Student: The target is an ArsR/SmtB family metalloregulator transcription factor from Actinomycetota.

Target sequence: MPKDLNCCSPLSDQRLSKPNTEQLAVGFAALSDPIRLKVFNIIASSPTEEVCACNLVKPVGRSQPTVSHHLKVLREAGLITSTKRGTWVWYRINTDRLSELRDVLR

Starting minibinder: MSKKDLKKIKKYLKKTAKTAYNYFKELKKKGLSSLISSLMKEFLETLIEELERFFRESGDDDFDLDEFRAIFNYFQ

Co-folded model of the target and the binder:
Amino acid sequence: MPKDLNCCSPLSDQRLSKPNTEQLAVGFAALSDPIRLKVFNIIASSPTEEVCACNLVKPVGRSQPTVSHHLKVLREAGLITSTKRGTWVWYRINTDRLSELRDVLR
Amino acid sequence: MSKKDLKKIKKYLKKTAKTAYNYFKELKKKGLSSLISSLMKEFLETLIEELERFFRESGDDDFDLDEFRAIFNYFQ
């Protein structure tokens, strides 16, 4: 988990002024897989924009380990966030990250 | 942003666009247009805009941007 990247460091530091390029590539790559795109869209289409991990396997149509792998890739790319509630993990879209991908070259 | 970084981003933009095109084309064939969220529509619009910017100058013709926009508009 890249939580130790000090995300609060703005672009004022020249050595770190363009962390976006590698992270942008990871973001787009995370959505370049057909199953992963399906997983992402299912989460984004939820009426509450949250989906329990338990409810993703059947609509995706893949094994639980496969779905878990795709969720991990999406989470590591920052495209979804997760909250553990007891034994269940809930996922939601990280809309700030989507905006970042949209705005990267403006 | 370096030329190597831009080339890497263009590579994944192209791959993501192709993946999204095929996925939404299948949804269109199945009449499942209601399964595309507003967030996904925004992302696709952004993707198409970036592809136009990056590939117009290169003359890359393995993308039919008009067809991508037509598929996207079908789901509006």
């Amino acid at each position: 988990m890249p939580k130790d990247l000090n995300c609060c460091s703005p672009l004022s530091d020249q050595r770190l002024s363009k962390p976006n390029t590698e992270q942008l590539a990871v973001g787009f790559a995370a959505l370049s897989d057909p199953i992963r795109l399906k997983v992402f869209n299912i989460i984004a289409s939820s009426p509450t924009e949250e989906v329990c991990a338990c409810n993703l396997v059947k609509p995706v149509g893949r094994s639980q380990p496969t779905v878990s792998h795709h969720l991990k890739v999406l989470r590591e790319a920052g495209l979804i966030t997760s909250t553990k509630r007891g034994t269940w993990v809930w996922y939601r879209i990280n809309t700030d990250r989507l905006s970042e991908l949209r705005d990267v070259l403006r | 942003m370096s030329k190597k970084d831009l080339k890497k981003i263009k590579k994944y933009l192209k791959k993501t666009a192709k993946t999204a095109y095929n996925y939404f084309k299948e949804l269109k064939k199945k009449g499942l247009s209601s399964l595309i969220s507003s967030l996904m529509k925004e992302f696709l619009e952004t993707l198409i805009e970036e592809l136009e910017r990056f590939f117009r100058e290169s003359g890359d013709d393995d993308f039919d941007l008009d067809e991508f926009r037509a598929i996207f508009n079908y789901f509006q």

All structures and binding effects discussed here are predicted, not measured.

In the binder, Asp5 rests on target Thr21, Ala20 grazes target Leu37, and Phe54 lies against target Leu105. Do D5N, A20T and F54L together make the association less stable?

Tutor: Yes, predicted association becomes less stable, so the starting design remains the baseline. No reliable pose emerges, and the three mutations cannot be judged separately.

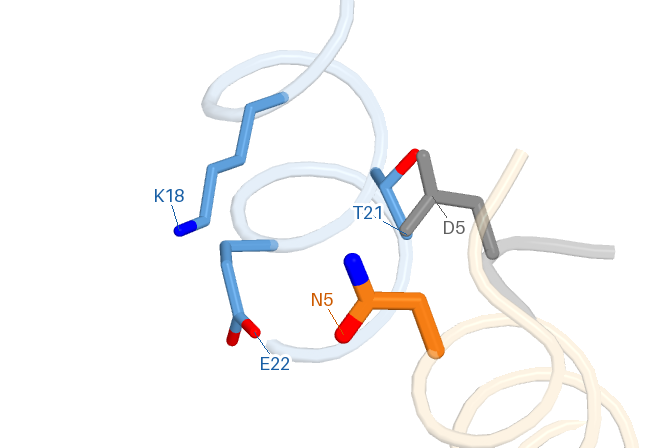
D5N near target Lys18, Thr21 and Glu22, with the old side chain gray, the new one orange and target residues blue. The close-ups each come from a single predicted structure, whose polar contacts are dashed; some don't hold up in repeat predictions, and the text doesn't count them.

Student: Glu42, in the binder's second helix, only brushes target Arg102. What is the expected affinity change for E42I?

Tutor: A large decrease, with no dependable pose. So slight a contact doesn't explain it, though isoleucine's branching near the backbone may suit this helical site poorly.

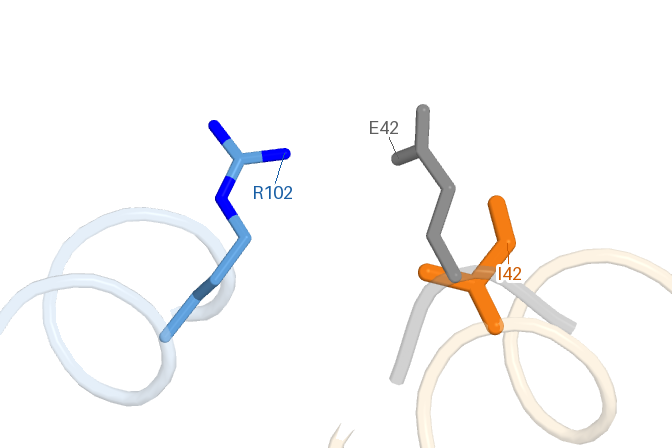
E42I laid onto the baseline pose, beside target Arg102.

Student: Binder Phe43 packs against target Phe28, Leu31 and Leu98. Does F43H tend to improve or spoil binding?

Tutor: It tends to spoil predicted binding, and the binder's placement becomes uncertain. Histidine is probably too polar for this hydrophobic patch.

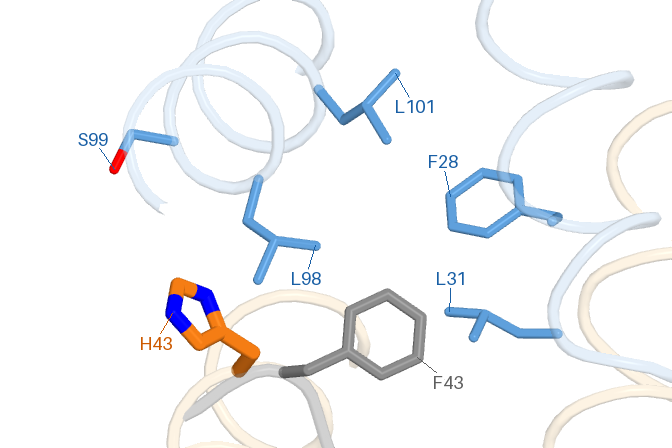
F43H among target Phe28, Leu31, Leu98 and Leu101.

Student: In the binder's first helix, Asp5 meets target Thr21, and Tyr12 covers target Phe28 and Ala29. Tell me whether D5E with Y12E binds better or worse than the baseline.

Tutor: Neither; modelled binding looks about equal. Glu5 keeps the Thr21 contact, while Glu12 shifts to target Ala25. The tyrosine ring appears dispensable in this pairing.

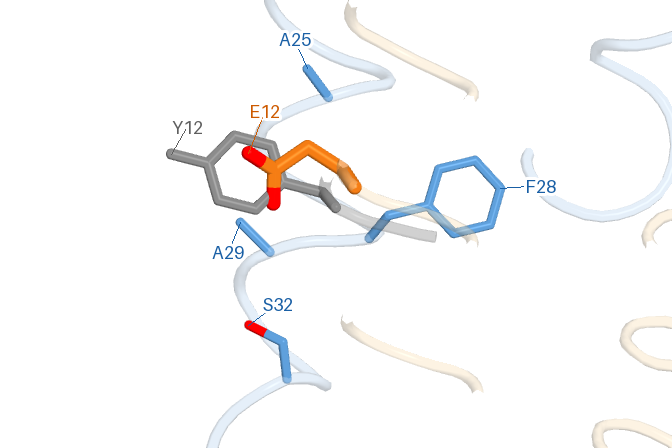
Y12E beside target Ala25, Phe28 and Ala29.

Student: Binder Thr16 hydrogen-bonds to the backbone of target Phe28 and touches Leu31. In the binder's loop, Leu35's backbone bonds to target Asn41 and Ser45, while binder Glu42 skims target Arg102. Does combining T16V, L35A and E42F weaken or strengthen association?

Tutor: It is predicted to do neither. Val16 trades the hydrogen bond for packing against target Phe28, Leu31 and Ser32, Ala35 keeps the Asn41 bond, and Phe42 leans on Arg102. Binder Lys8 and Tyr12 lose target Ala25 and Phe28, respectively, so gains and losses may cancel.

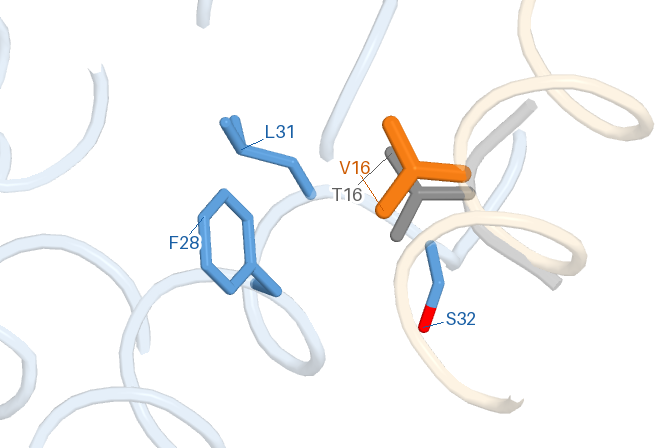
T16V against target Phe28, Leu31 and Ser32.

Student: Binder Thr46, in the second helix, rests on target Arg102. Does T46Q make the association less stable?

Tutor: No, computed stability is about the same. Gln46 touches the same arginine, suggesting that either polar side chain serves.

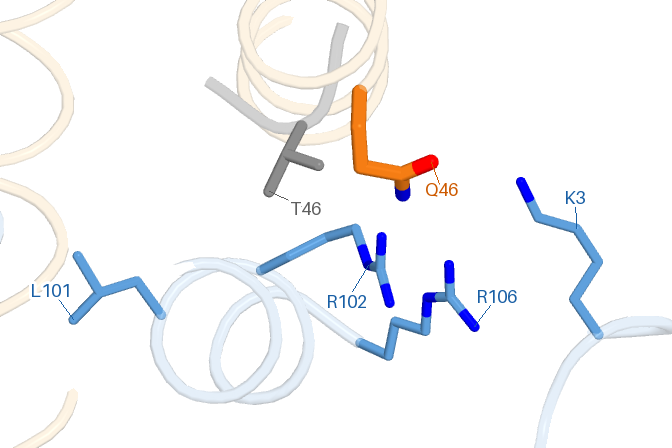
T46Q near target Leu101, Arg102 and Arg106.

Student: Binder Tyr12 contacts target Phe28 and Ala29, Lys15 meets target Ser32, and Glu42 grazes target Arg102. What affinity change is expected from Y12V, K15N and E42Y?

Tutor: None to speak of, so the baseline is still the starting design. Val12 spans target Ala25, Phe28 and Ala29, apparently standing in for tyrosine, though binder Lys8 loses Ala25. Asn15 and Tyr42 only brush Ser32 and Arg102, respectively.

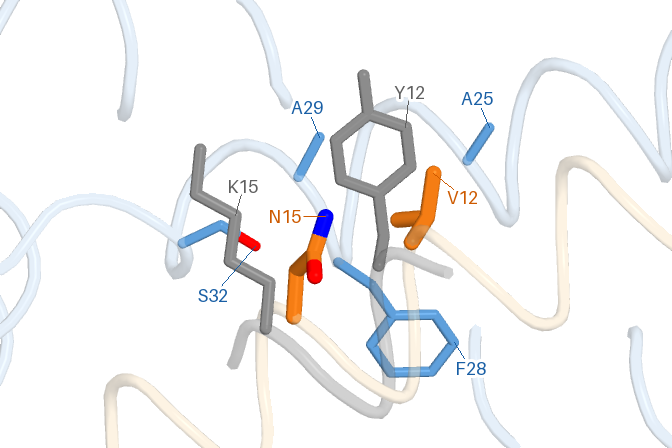
Y12V and K15N along target Ala25, Phe28, Ala29 and Ser32.

Student: Binder Asn22 has no lasting target contact, and Glu50, in the second helix, lies against target Leu105. Do N22K and E50R tend to improve or spoil binding?

Tutor: They tend to improve predicted binding, and this variant becomes the baseline. Arg50 keeps Leu105, forms a salt bridge with target Asp103 and hydrogen-bonds to the backbone of target Arg102, despite nearby positive charge from that arginine and target Arg106. Binder Phe43 gains Arg102 and binder Leu51 gains Leu105, while binder Met40 loses target Asn41. Lys22 finds no steady partner, so E50R looks the likelier cause, but it is not isolated.

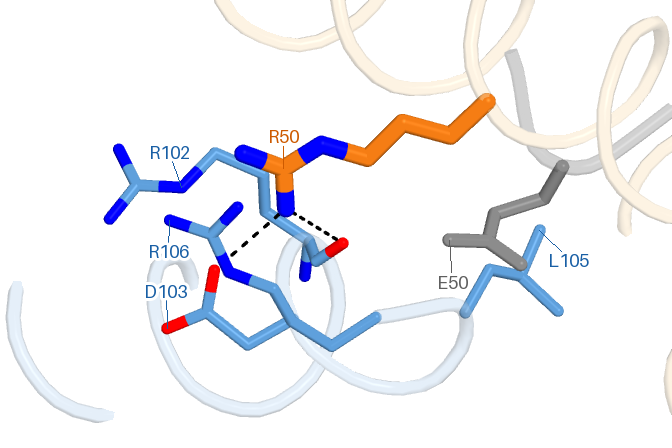
E50R beside target Arg102, Asp103, Leu105 and Arg106.

Student: Binder Leu47, also in the second helix, sits against target Phe28 and Arg102. Does L47E weaken or strengthen association?

Tutor: It greatly weakens predicted association, leaving no trustworthy pose. Burying a carboxylate beside Phe28 probably costs more than the nearby arginine can repay.

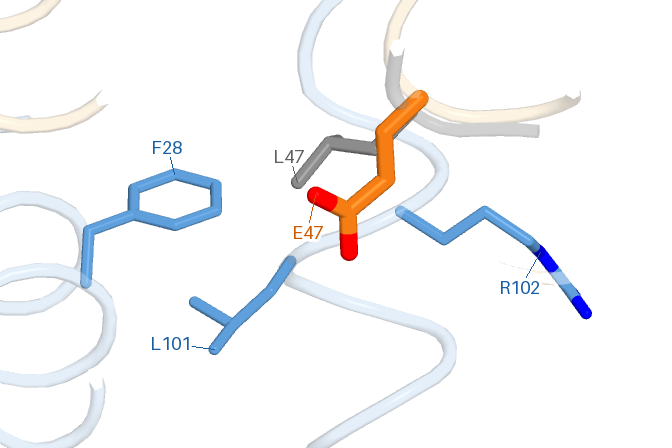
L47E laid onto the baseline pose, near target Phe28, Leu101 and Arg102.

Student: Binder Ala20 and Phe24 skim target Leu37 and Asn41, respectively, and binder Leu39 nestles against target Ile93 and Leu98. Tell me whether A20I, F24H and L39A leave binding better or worse.

Tutor: Worse, by prediction. Ile20 packs against Leu37, and binder Thr19 gains target Asp33, but His24 and Ala39 make no lasting target contact. Losing leucine's hydrophobic reach plausibly outweighs the gains, though any of the mutations could contribute.

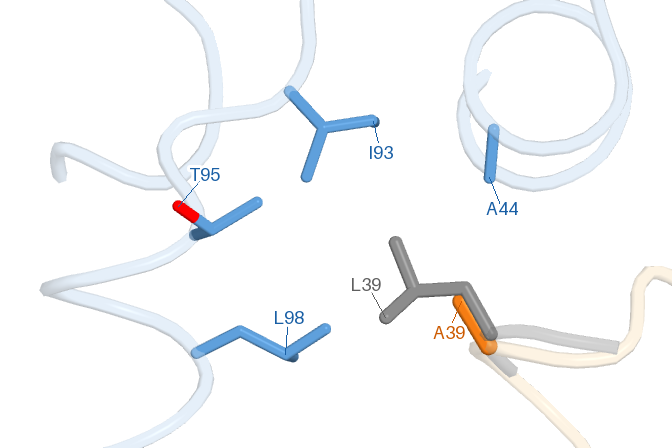
L39A near target Ala44, Ile93, Thr95 and Leu98.

Student: In the baseline, binder Asp5 both touches and hydrogen-bonds to target Thr21. Does D5T weaken or strengthen association?

Tutor: It weakens modelled association, and the pose is uncertain. The variant with glutamate here holds steady while the one with asparagine declines, hinting that negative charge helps, although both carry other mutations.

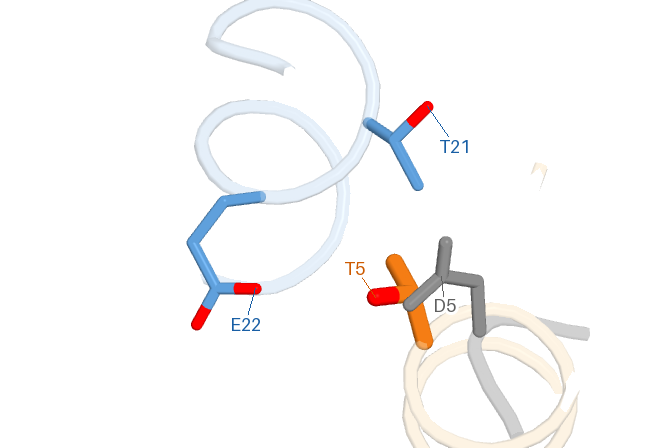
D5T beside target Thr21 and Glu22.

Student: Binder Ile9 contacts target Leu24 and Phe28, Leu47 meets target Phe28 and Arg102, and Phe54 now just grazes target Leu105. Do I9N, L47E and F54I make the association less stable?

Tutor: Yes, it is predicted to be far less stable, with no reliable pose. L47E alone causes a large loss, so the effects of the other two are hidden.

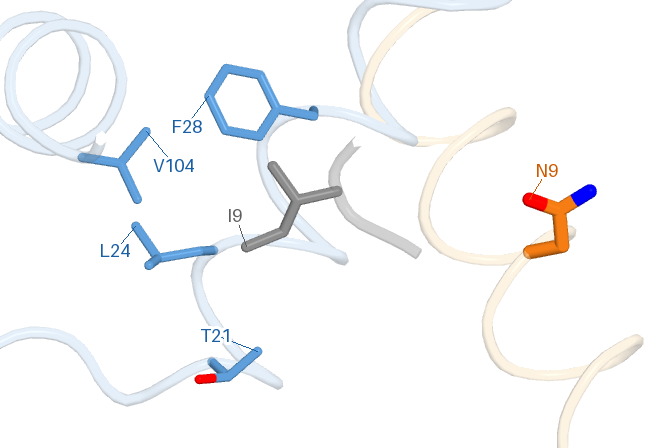
I9N laid onto the baseline pose, near target Thr21, Leu24, Phe28 and Val104.

Student: Binder Met1 brushes target Val104, Tyr23 lies on target Lys38 and hydrogen-bonds to target Asn41, and Leu39 touches target Ile93 and Leu98. What is the expected affinity change for M1Y, Y23K and L39F?

Tutor: A large decrease, without a credible pose. Lys23 might repel target Lys38, and Phe39 might crowd its site, but these possibilities cannot be separated.

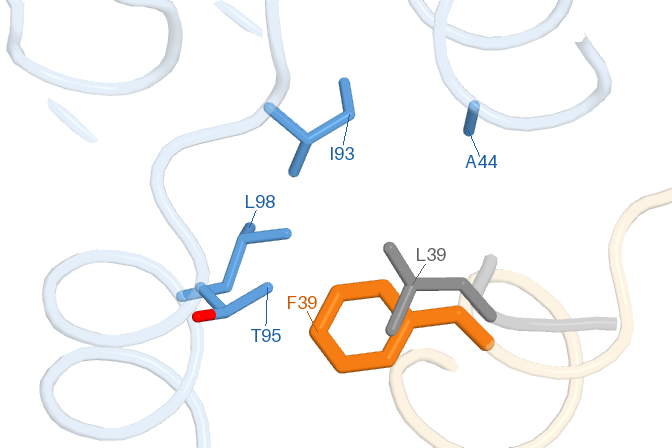
L39F among target Ala44, Ile93, Thr95 and Leu98.

Student: Binder Tyr12 covers target Phe28 and Ala29, loop residue Ile36 skims target Asn41, and Leu47 contacts target Phe28 and Arg102. Do Y12M, I36T and L47E tend to improve or spoil binding?

Tutor: They spoil predicted binding badly, and no dependable pose emerges. Every variant containing L47E fares this way, making that charge the likely cause.

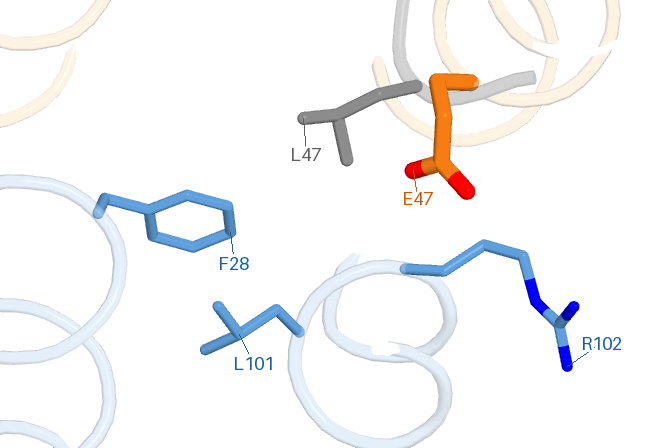
L47E from this variant laid onto the baseline pose, beside target Phe28, Leu101 and Arg102.

Student: Binder Thr16, in the first helix, bonds to the backbone of target Phe28 and touches target Leu31 and Ser32. Tell me whether T16I binds better or worse than the baseline.

Tutor: Far better in the predictions, making it the new baseline. Ile16 gives up the hydrogen bond and packs against all three residues. Binder Phe43 gains target Phe28 and Leu105, and binder Glu42 forms a salt bridge with target Arg102. Binder Leu47 loses Phe28, and binder Arg50 loses both its bond to Arg102 and their close approach of like charges. Fuller hydrophobic packing probably helps. The T16V variant shows no gain, perhaps because valine is smaller or its companion mutations mask a benefit.

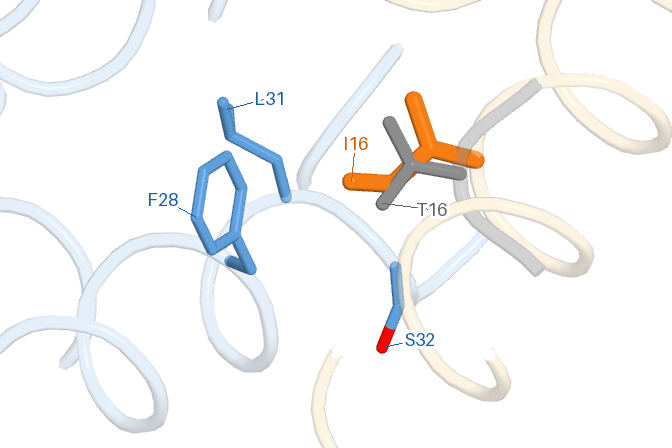
T16I against target Phe28, Leu31 and Ser32.

Student: Binder Thr19 rests on target Pro34 and Leu37, Ile36 grazes target Asn41, and Leu44 has no steady target partner. Do T19A, I36L and L44M weaken or strengthen association?

Tutor: They strengthen predicted association and are kept. Ala19 fits against target Ser32, Asp33 and Pro34, Met44 reaches target Leu37, and Leu36 still only brushes Asn41. Binder Tyr12, Lys22 and Tyr23 gain target Ala25, Pro34 and Leu37, respectively. Small alanine may let the helix settle closer while flexible methionine fills a gap, but no single mutation can take the credit.

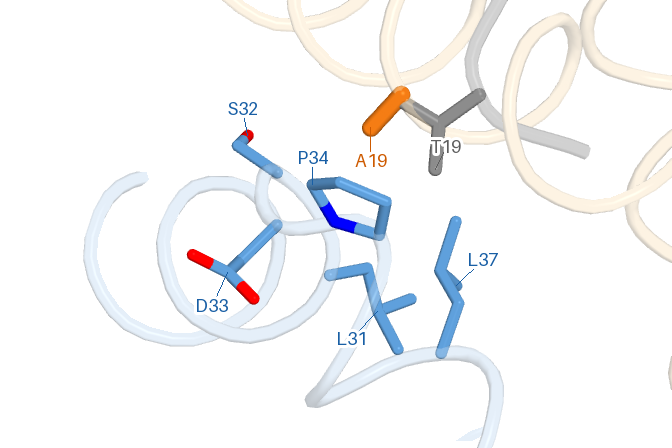
T19A beside target Ser32, Asp33, Pro34 and Leu37.

Student: Which design is best overall?

Tutor: That last variant, carrying T16I, T19A, N22K, I36L, L44M and E50R, is predicted to bind far better than the start.

Final sequence: MSKKDLKKIKKYLKKIAKAAYKYFKELKKKGLSSLLSSLMKEFMETLIERLERFFRESGDDDFDLDEFRAIFNYFQ

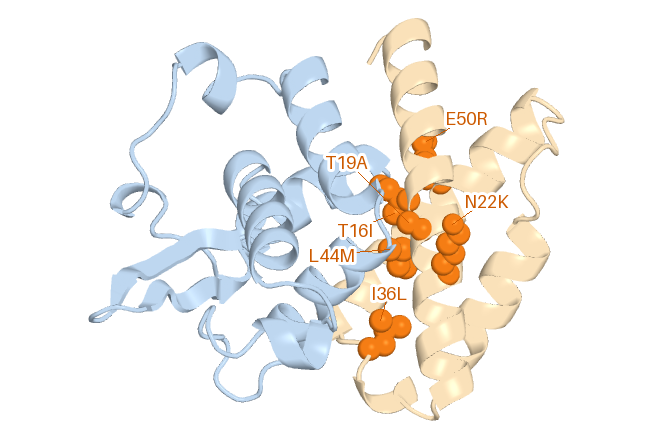
The final complex, with the target pale blue, the binder pale orange and side chains that differ from the start as orange spheres.

Student: What does this target want from a binder?

Tutor: The predictions favor hydrophobic side chains over the target's Phe28, Leu31, Leu98 and Leu105. The clearest evidence supports binder Ile16, Phe43 and Leu47, although Leu47 makes no steady target contact in the final design. Leucine also seems the suitable size at binder position 39, facing target Ile93.

Around that core, they favor an acidic binder residue 5 near target Thr21, and they retain binder Tyr23 and the loop backbone bonding to target Asn41. Binder Ala19, Met44 and Arg50 look helpful, though only as parts of combined changes. Binder positions 12 and 46 appear more tolerant.

In the binder, the predictions argue against glutamate at 47, histidine at 43, isoleucine at 42 and threonine at 5, and less certainly against lysine at 23 or a much smaller or larger residue at 39.